# Designing a minibinder for alpha-ribazole phosphatase

The target is alpha-ribazole phosphatase from Urinicoccus.

Target sequence: MKISLIRHGQSQANVEGVYASIDTPLTSLGQESLKFLAQKPPQGDLYVSPAKRAIQTAEGIFSRPGKIEDRLLEISYGALEGLTFSQSQDSYPQEVKTWLENPFDNGPPQGESIKQLLDRVEDLLHSWIQKDHDVVAVTHEGVIRAFLALAVGKKESYFNFFIENASLSSLRVEGGFTQILQINYK

Starting binder sequence: MTLKERFVEKLRENGFDVDEKDVLDIFESKKGDYIAVVRYKKYDNALLVAPIHPKDKDKLTIKSIAIFH

Structure prediction before any mutation:
């Protein structure tokens, strides 16, 4: 089976330098960047993160609705959502320090660690493998990094992947192993 | 040369297009590394987090790079 992973287009939080929330929309540039994928959309069962920027991205690429999948949400920044880095330090100085010293084991206040993200993405990957249908997912950088780290079989590789806005990355699952086919196709 | 200037120079040597004004904080971790936090404009203002080891007092080594959007 094939899994196609699309990172949403540029969002308003990217431009403002704040931690995005579920309601953060695409910019007009983010919307325009979808034309490449809309010309030749990847095939498969369509899943979409419940975040507004992912829904807008799916609507800009596909002429059909996708299934909302909560496990495709970006790593949660919890209480830091909508803040700048400076504001997060002012409000949660020790929690931010603890998080950034070891983001694998620690999350922001009321947020997720990378380990927690990897666990929910691994659960989702397992459920898709059991269905054995081709999949298209519109999601976020952290989630795509998690899929790629799982495909390599080394969770510590999470930060070794950089995923561009409005890009396509793809995996193939066959014979009990996962292969990376593409990263950052645009 | 200030510590911030040294960290920016080291990041540039590793191919990161950063300026001193992009450095949001530098703090010392429990393990004795410095943690540099940078607003990385090239990638939509991502938060770049770099543990930097001050090996032999005069030589900085980037241990890893974490990027958050």
């Amino acid at each position: 089976m094939k899994i196609s992973l699309i990172r949403h287009g540029q969002s308003q939080a990217n431009v403002e330098g704040v931690y995005a929330s579920i309601d953060t929309p695409l910019t007009s540039l983010g919307q325009e960047s979808l034309k490449f994928l809309a010309q030749k959309p990847p095939q498969g069962d369509l899943y979409v993160s419940p975040a507004k920027r992912a829904i807008q991205t799916a609507e800009g690429i596909f002429s059909r609705p996708g299934k909302i999948e909560d496990r495709l949400l970006e790593i949660s920044y919890g209480a830091l959502e909508g803040l700048t880095f400076s504001q997060s330090q002012d409000s949660y100085p020790q929690e931010v320090k603890t998080w950034l010293e070891n983001p694998f084991d620690n999350g922001p206040p009321q947020g997720e660690s990378i380990k927690q993200l990897l666990d929910r993405v691994e659960d989702l990957l397992h459920s898709w493998i059991q269905k054995d249908h081709d999949v298209v997912a519109v999601t976020h950088e952290g989630v795509i990094r998690a899929f790629l780290a799982l495909a390599v079989g080394k969770k510590e590789s999470y930060f070794n992947f950089f995923i561009e806005n409005a890009s396509l990355s793809s995996l193939r699952v066959e014979g009990g192993f996962t292969q990376i086919l593409q990263i950052n196709y645009k | 040369m200030t510590l911030k200037e040294r960290f920016v120079e080291k990041l540039r040597e590793n191919g990161f297009d950063v300026d001193e004004k992009d450095v949001l904080d530098i703090f010392e971790s429990k393990k004795g590394d410095y943690i540099a936090v940078v607003r990385y404009k090239k990638y939509d203002n991502a938060l770049l987090v770099a543990p930097i080891h001050p090996k032999d007092k005069d030589k900085l080594t980037i241990k890893s790079i974490a990027i958050f959007h």

Every structure and binding effect described here is computed, and none has been measured.

## The binder's strands

Problem: What do the strand swaps V49A/I67L do to the starting binder?

Solution: Predicted affinity is about level, so the starting design stays. The smaller A49 nearly loses target L100, while L67 keeps the backbone hydrogen bond to target R145 and reaches target F162. Loss and gain may cancel.

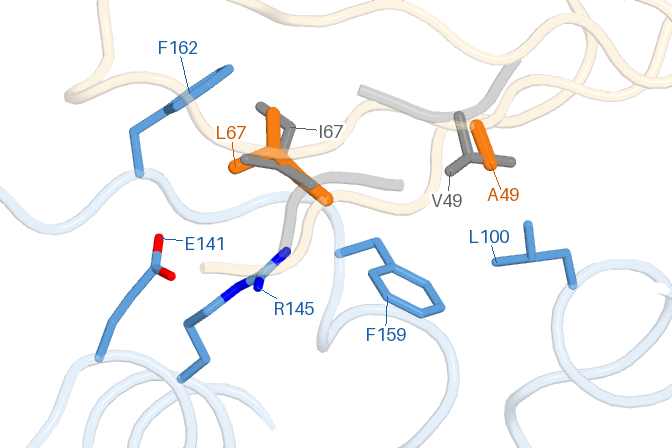
Binder swaps V49A/I67L near target L100, R145 and F162, with old side chains gray, new ones orange and target residues blue. Dashes in these pictures mark polar contacts in a single prediction; the text follows the consensus of the predictions, so the two can differ.

Problem: How does D25E/F27L/E28S, all in the first strand, fare?

Solution: This candidate is predicted to bind worse and is dropped. E25 lacks the aspartate's hydrogen bond to target Q89, and L27 gives up the ring's contact with target K97.

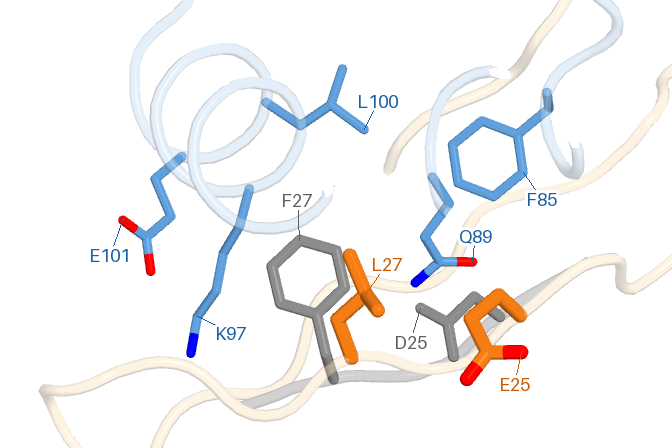
D25E/F27L beside target F85, Q89 and K97.

Problem: What about L24M/D25T/V49R, in the first and third strands?

Solution: Computed binding goes down, and nothing is kept. M24 still rests on target F85, but T25 loses the hydrogen bond to target Q89. R49 adds hydrogen bonds to the backbone of target L100 and E101, apparently without compensating.

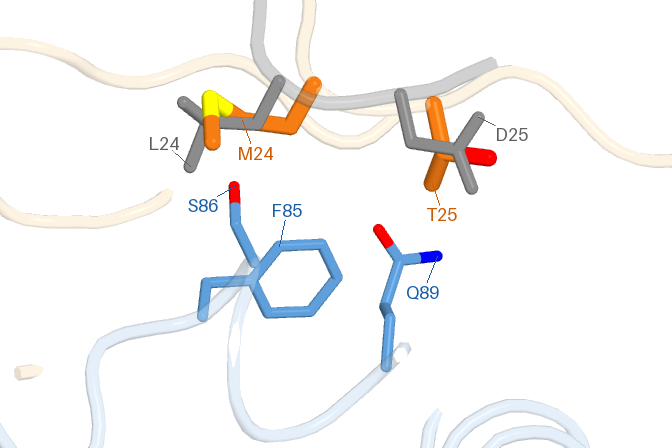
L24M/D25T with target F85, S86 and Q89.

## The C-terminal end and nearby loops

Problem: Where does L24F/S29R/H69L, which alters the binder's last residue, leave us?

Solution: Predicted affinity falls sharply, so the swaps are discarded. F24 and R29 keep their predecessors' partners, but L69 loses the histidine's hydrogen bonds to target Y77 and E141. Leucine probably suits this polar site poorly.

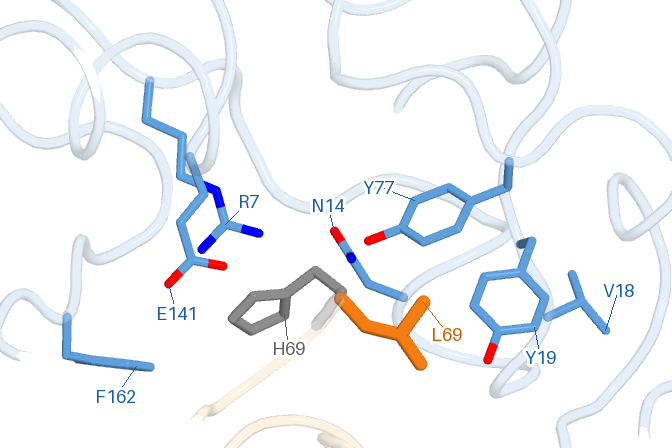
H69L among target R7, N14, Y77 and E141.

Problem: Do the loop swaps D44E/I65A help or hurt?

Solution: They give a poorer predicted binder and are set aside. The longer E44 keeps a hydrogen bond to target Q10 but leaves target N14, and binder N45 loses its hydrogen bonds to the backbone of target N14 and V15. Residue 65 only grazes target F159 either way.

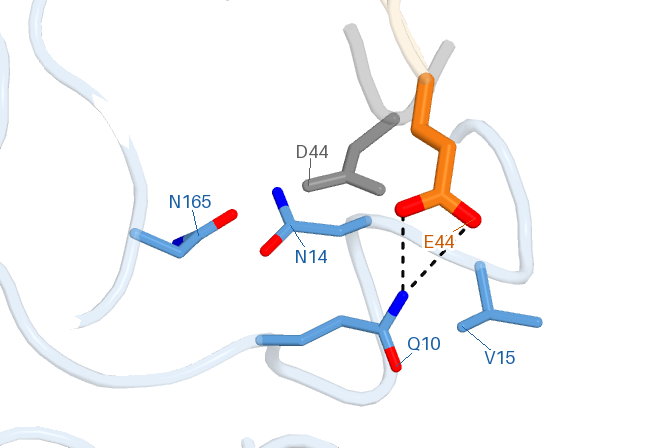
D44E near target Q10, N14 and V15.

Problem: What follows from N45D/A66G/H69V?

Solution: The candidate is predicted to bind more weakly and goes no further. D45 lets go of the target backbone, and G66, lacking a side chain, scarcely reaches target F159. V69 lies against target E141 without the histidine's hydrogen bonds.

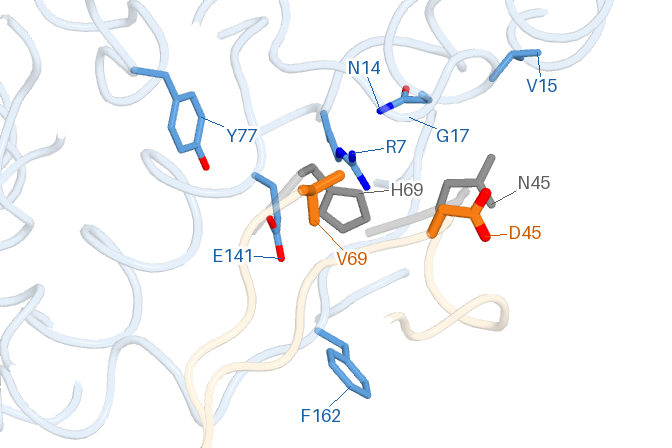
N45D/H69V with target N14, V15, Y77 and E141.

Problem: Suppose tryptophan enters the first and fifth strands, as E28W/F68W. What then?

Solution: Computed binding hardly moves, and the starting design remains. W68 keeps the phenylalanine's contacts with target Y77, W99, P103 and F159 and adds target I114, so this pocket seems to accept a larger ring. W28 loses a backbone hydrogen bond to target K97.

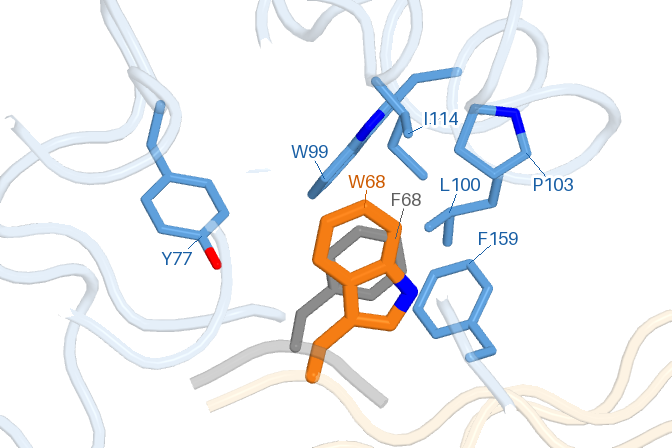
F68W among target Y77, W99, P103, I114 and F159.

Problem: Which way does K55E/H69N move the prediction?

Solution: Predicted affinity rises, making this the best design so far. N69 preserves the hydrogen bonds to target Y77 and E141 and also nestles against the latter, while binder F27 gains target L100. E55 has no lasting contact, so the asparagine is the likelier cause, though it is not tested alone.

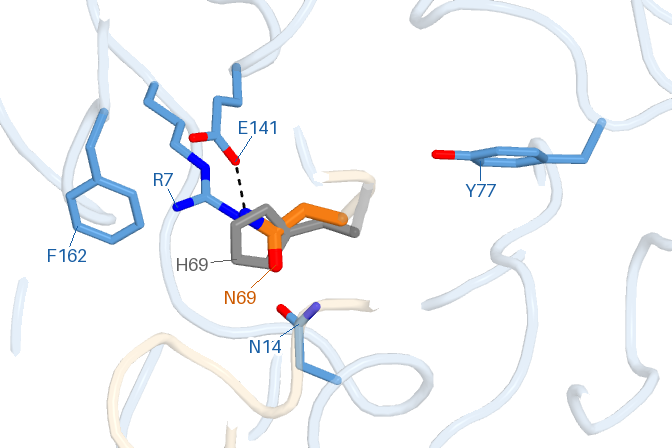
H69N beside target R7, Y77 and E141.

Problem: With K55E/H69N carried forward, what does L47I/N69I do?

Solution: It is predicted to bind far worse and is rejected. I69 trades the asparagine's hydrogen bonds for packing on target E141 and F162. I47, branched nearer the backbone than leucine, loses target Y19 and only brushes target F85.

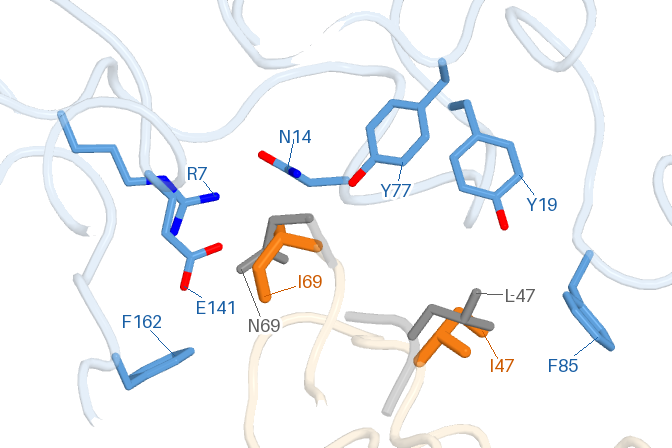
L47I/N69I with target Y19, Y77, F85 and E141.

## Around target E141 and F162

Problem: How does Y43H/L47I/I67L compare with the best design so far?

Solution: Computed binding goes down, so none of it stays. In its loop, H43 gains a hydrogen bond to target E141, and L67 meets target F162. Against that, I47 again loses target Y19, and binder F27, E28 and I35 lose contacts with target L100, K97 and E101, respectively.

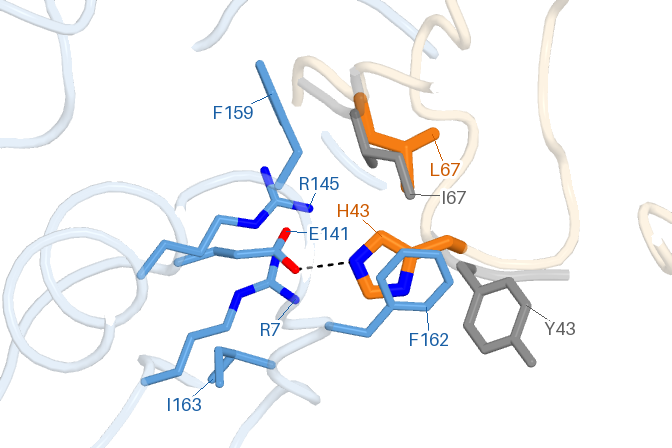
Y43H/I67L near target E141, R145 and F162.

Problem: What would you expect from L24I/E28D/N69D?

Solution: Predicted affinity falls steeply, and the candidate is dropped. D69 forms a salt bridge with target R7 but loses the asparagine's hydrogen bonds and puts negative charge beside target E141, which probably repels it. D28 also loses the backbone hydrogen bond to target K97.

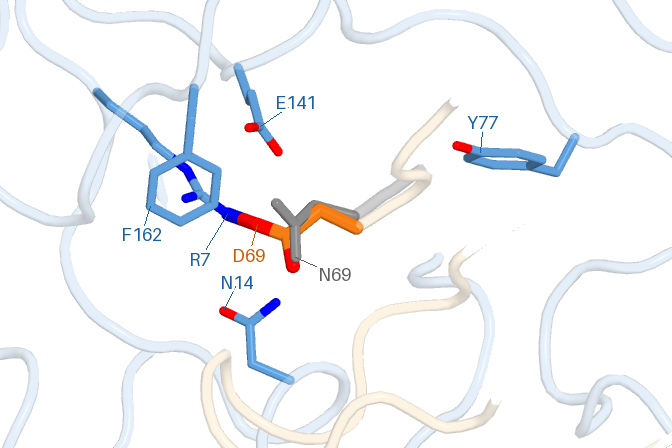
N69D with target R7, Y77 and E141.

Problem: And F7V/L24E/Y43H, spread over a helix, a strand and a loop?

Solution: This is a better predicted binder, and all three swaps are kept. H43 hydrogen-bonds to target E141 while retaining target F162, which binder F16 now touches too. E24 still lies on target F85, and V7 has no stable target contact. The histidine plausibly helps, its benefit perhaps masked earlier by L47I.

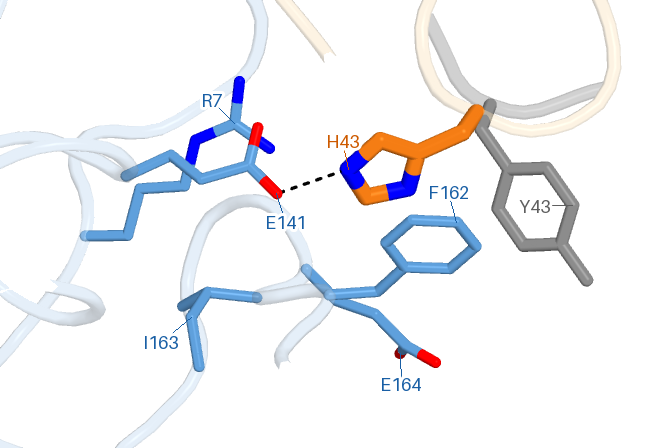
Y43H beside target R7, E141 and F162.

## The target's aromatic surfaces and their edges

Problem: On this new background, what comes of D44E/F68H?

Solution: The candidate is predicted to bind much more weakly and is discarded. E44 retains the aspartate's salt bridge to target R7 and its contact with target N14. H68 keeps target W99 but loses target Y77, P103 and I114, suggesting that a smaller, polar ring fills this hydrophobic pocket badly.

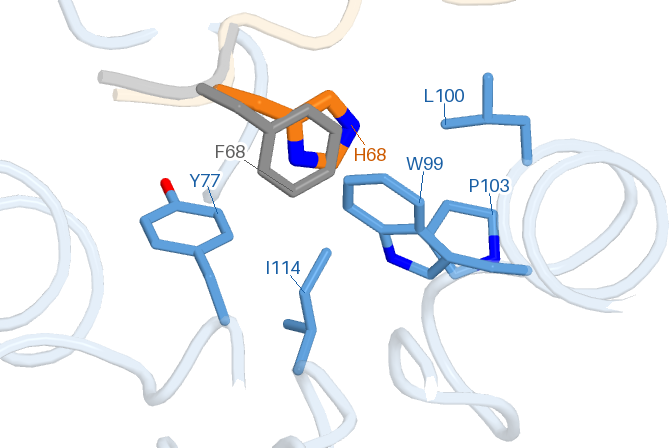
F68H among target Y77, W99, P103 and I114.

Problem: What is the effect of L47I/I65W?

Solution: Computed binding goes down a long way, so neither swap stays. I47 once more loses target Y19, and the bulky loop residue W65 merely skims target F159 and F162. These modest changes do not fully explain so large a fall.

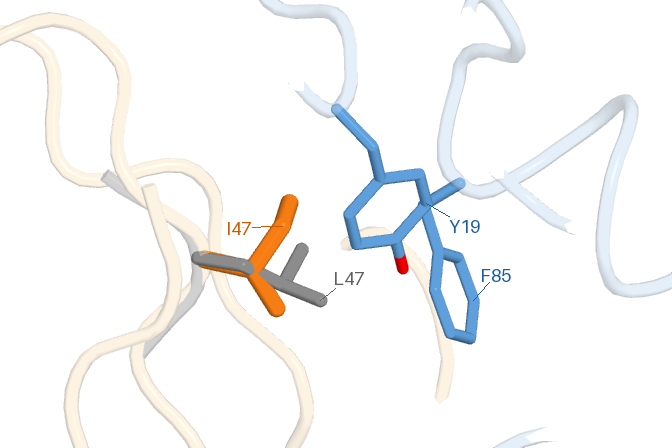
L47I next to target Y19 and F85.

Problem: How does F27W/P54A/S64R turn out?

Solution: It is predicted to bind more tightly and becomes the best design so far. W27 spreads from target K97 onto L100 and E101 and hydrogen-bonds to that glutamate, as suits a broad indole ring with an NH donor. R64 newly leans on target F159, while A54 makes no lasting contact. The credit cannot be divided among them.

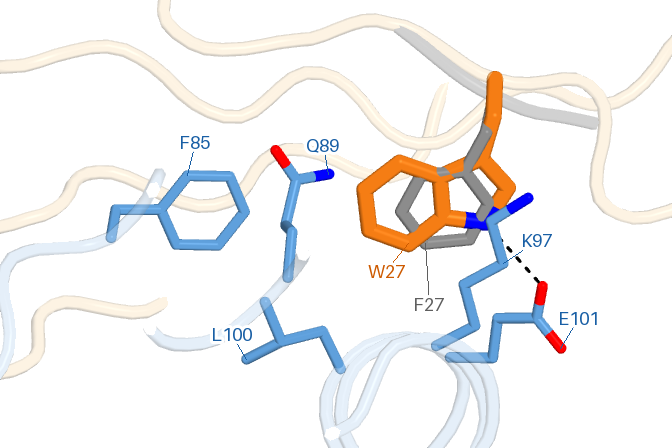
F27W with target K97, L100 and E101.

Problem: Building on that, what happens when Y40F/D44M removes polar groups from a strand and a loop?

Solution: Predicted affinity falls, and the swaps are left behind. Without its hydroxyl, residue 40 no longer holds contact with target F162. M44 sits against target Q10 and N14 but, being uncharged, cannot keep the salt bridge to target R7.

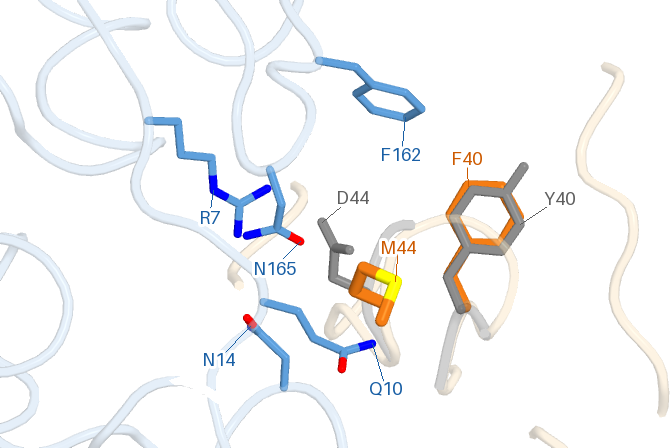
Y40F/D44M near target R7, Q10, N14 and F162.

Problem: What do the added rings of V49H/R64F/A66F bring?

Solution: The result is a far poorer predicted binder, which is not kept. F64 loses target F159, and binder W27 stops packing against target E101. H49 still meets target L100 and F66 adds target P103, so contacts explain only part of this; crowding is a possibility.

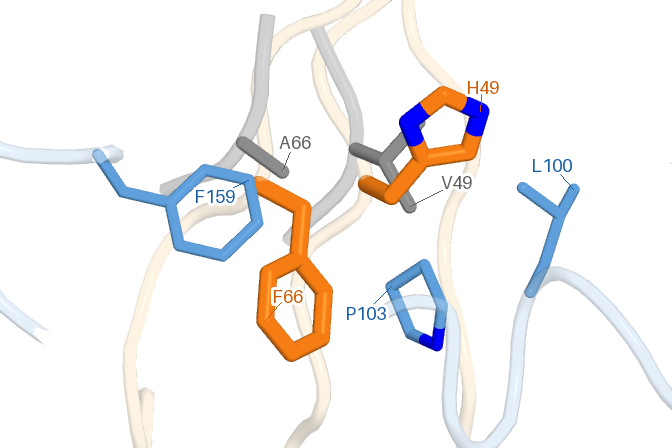
V49H/A66F beside target L100, P103 and F159.

Problem: How does the binder respond to F16L/F68P?

Solution: It is predicted to bind worse, so the previous design stands. L16 loses target F162, and P68 only skirts the pocket that phenylalanine fills. Binder N69 also loses its hydrogen bond to target E141, perhaps because proline constrains the neighbouring backbone.

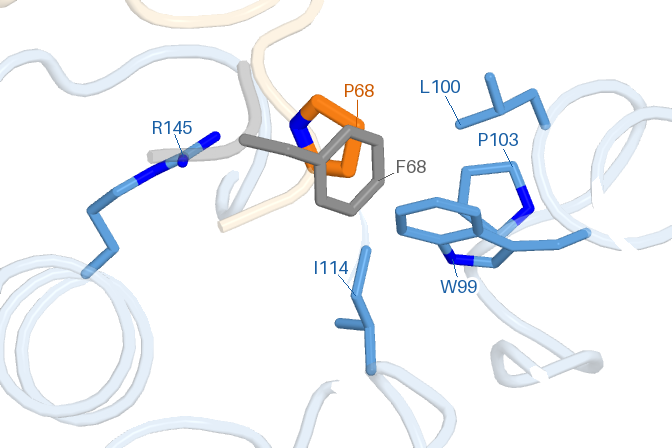
F68P near target W99, P103 and I114, with the old binder laid onto the new pose.

## The whole interface

The best design overall carries F7V/L24E/F27W/Y43H/P54A/K55E/S64R/H69N. It is predicted to bind far better than the start, and its interface is modelled with confidence.

Final binder sequence: MTLKERVVEKLRENGFDVDEKDVEDIWESKKGDYIAVVRYKKHDNALLVAPIHAEDKDKLTIKRIAIFN

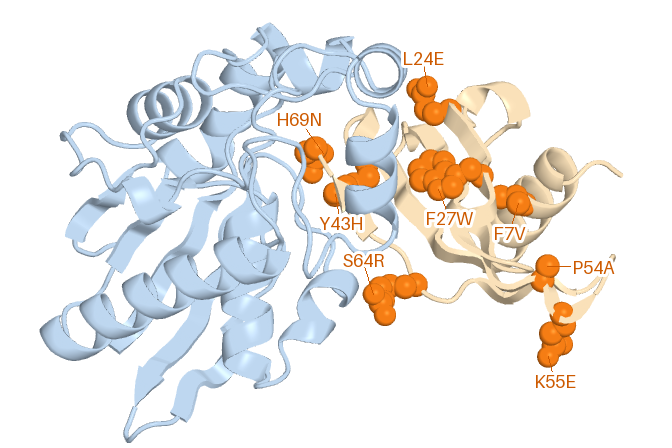
The final complex, with the target pale blue, the binder pale orange and side chains that differ from the start as orange spheres.

Because every candidate combines swaps, preferences at single positions are inferences. Around target E141, the predictions favor hydrogen-bonding side chains, binder H43 and N69, with binder D44 pairing with target R7. They favor a large aromatic at binder position 68 for the pocket of target Y77, W99 and P103, and tryptophan at 27 across target K97, L100 and E101. They also favor binder L47 against target Y19 and F85, binder D25 bonded to target Q89, and binder R64 on target F159.

The predictions disfavor candidates with aliphatic residues or aspartate at binder position 69, histidine or proline at 68, isoleucine at 47, larger polar residues at 49, or replacements for the aspartates at 25 and 44.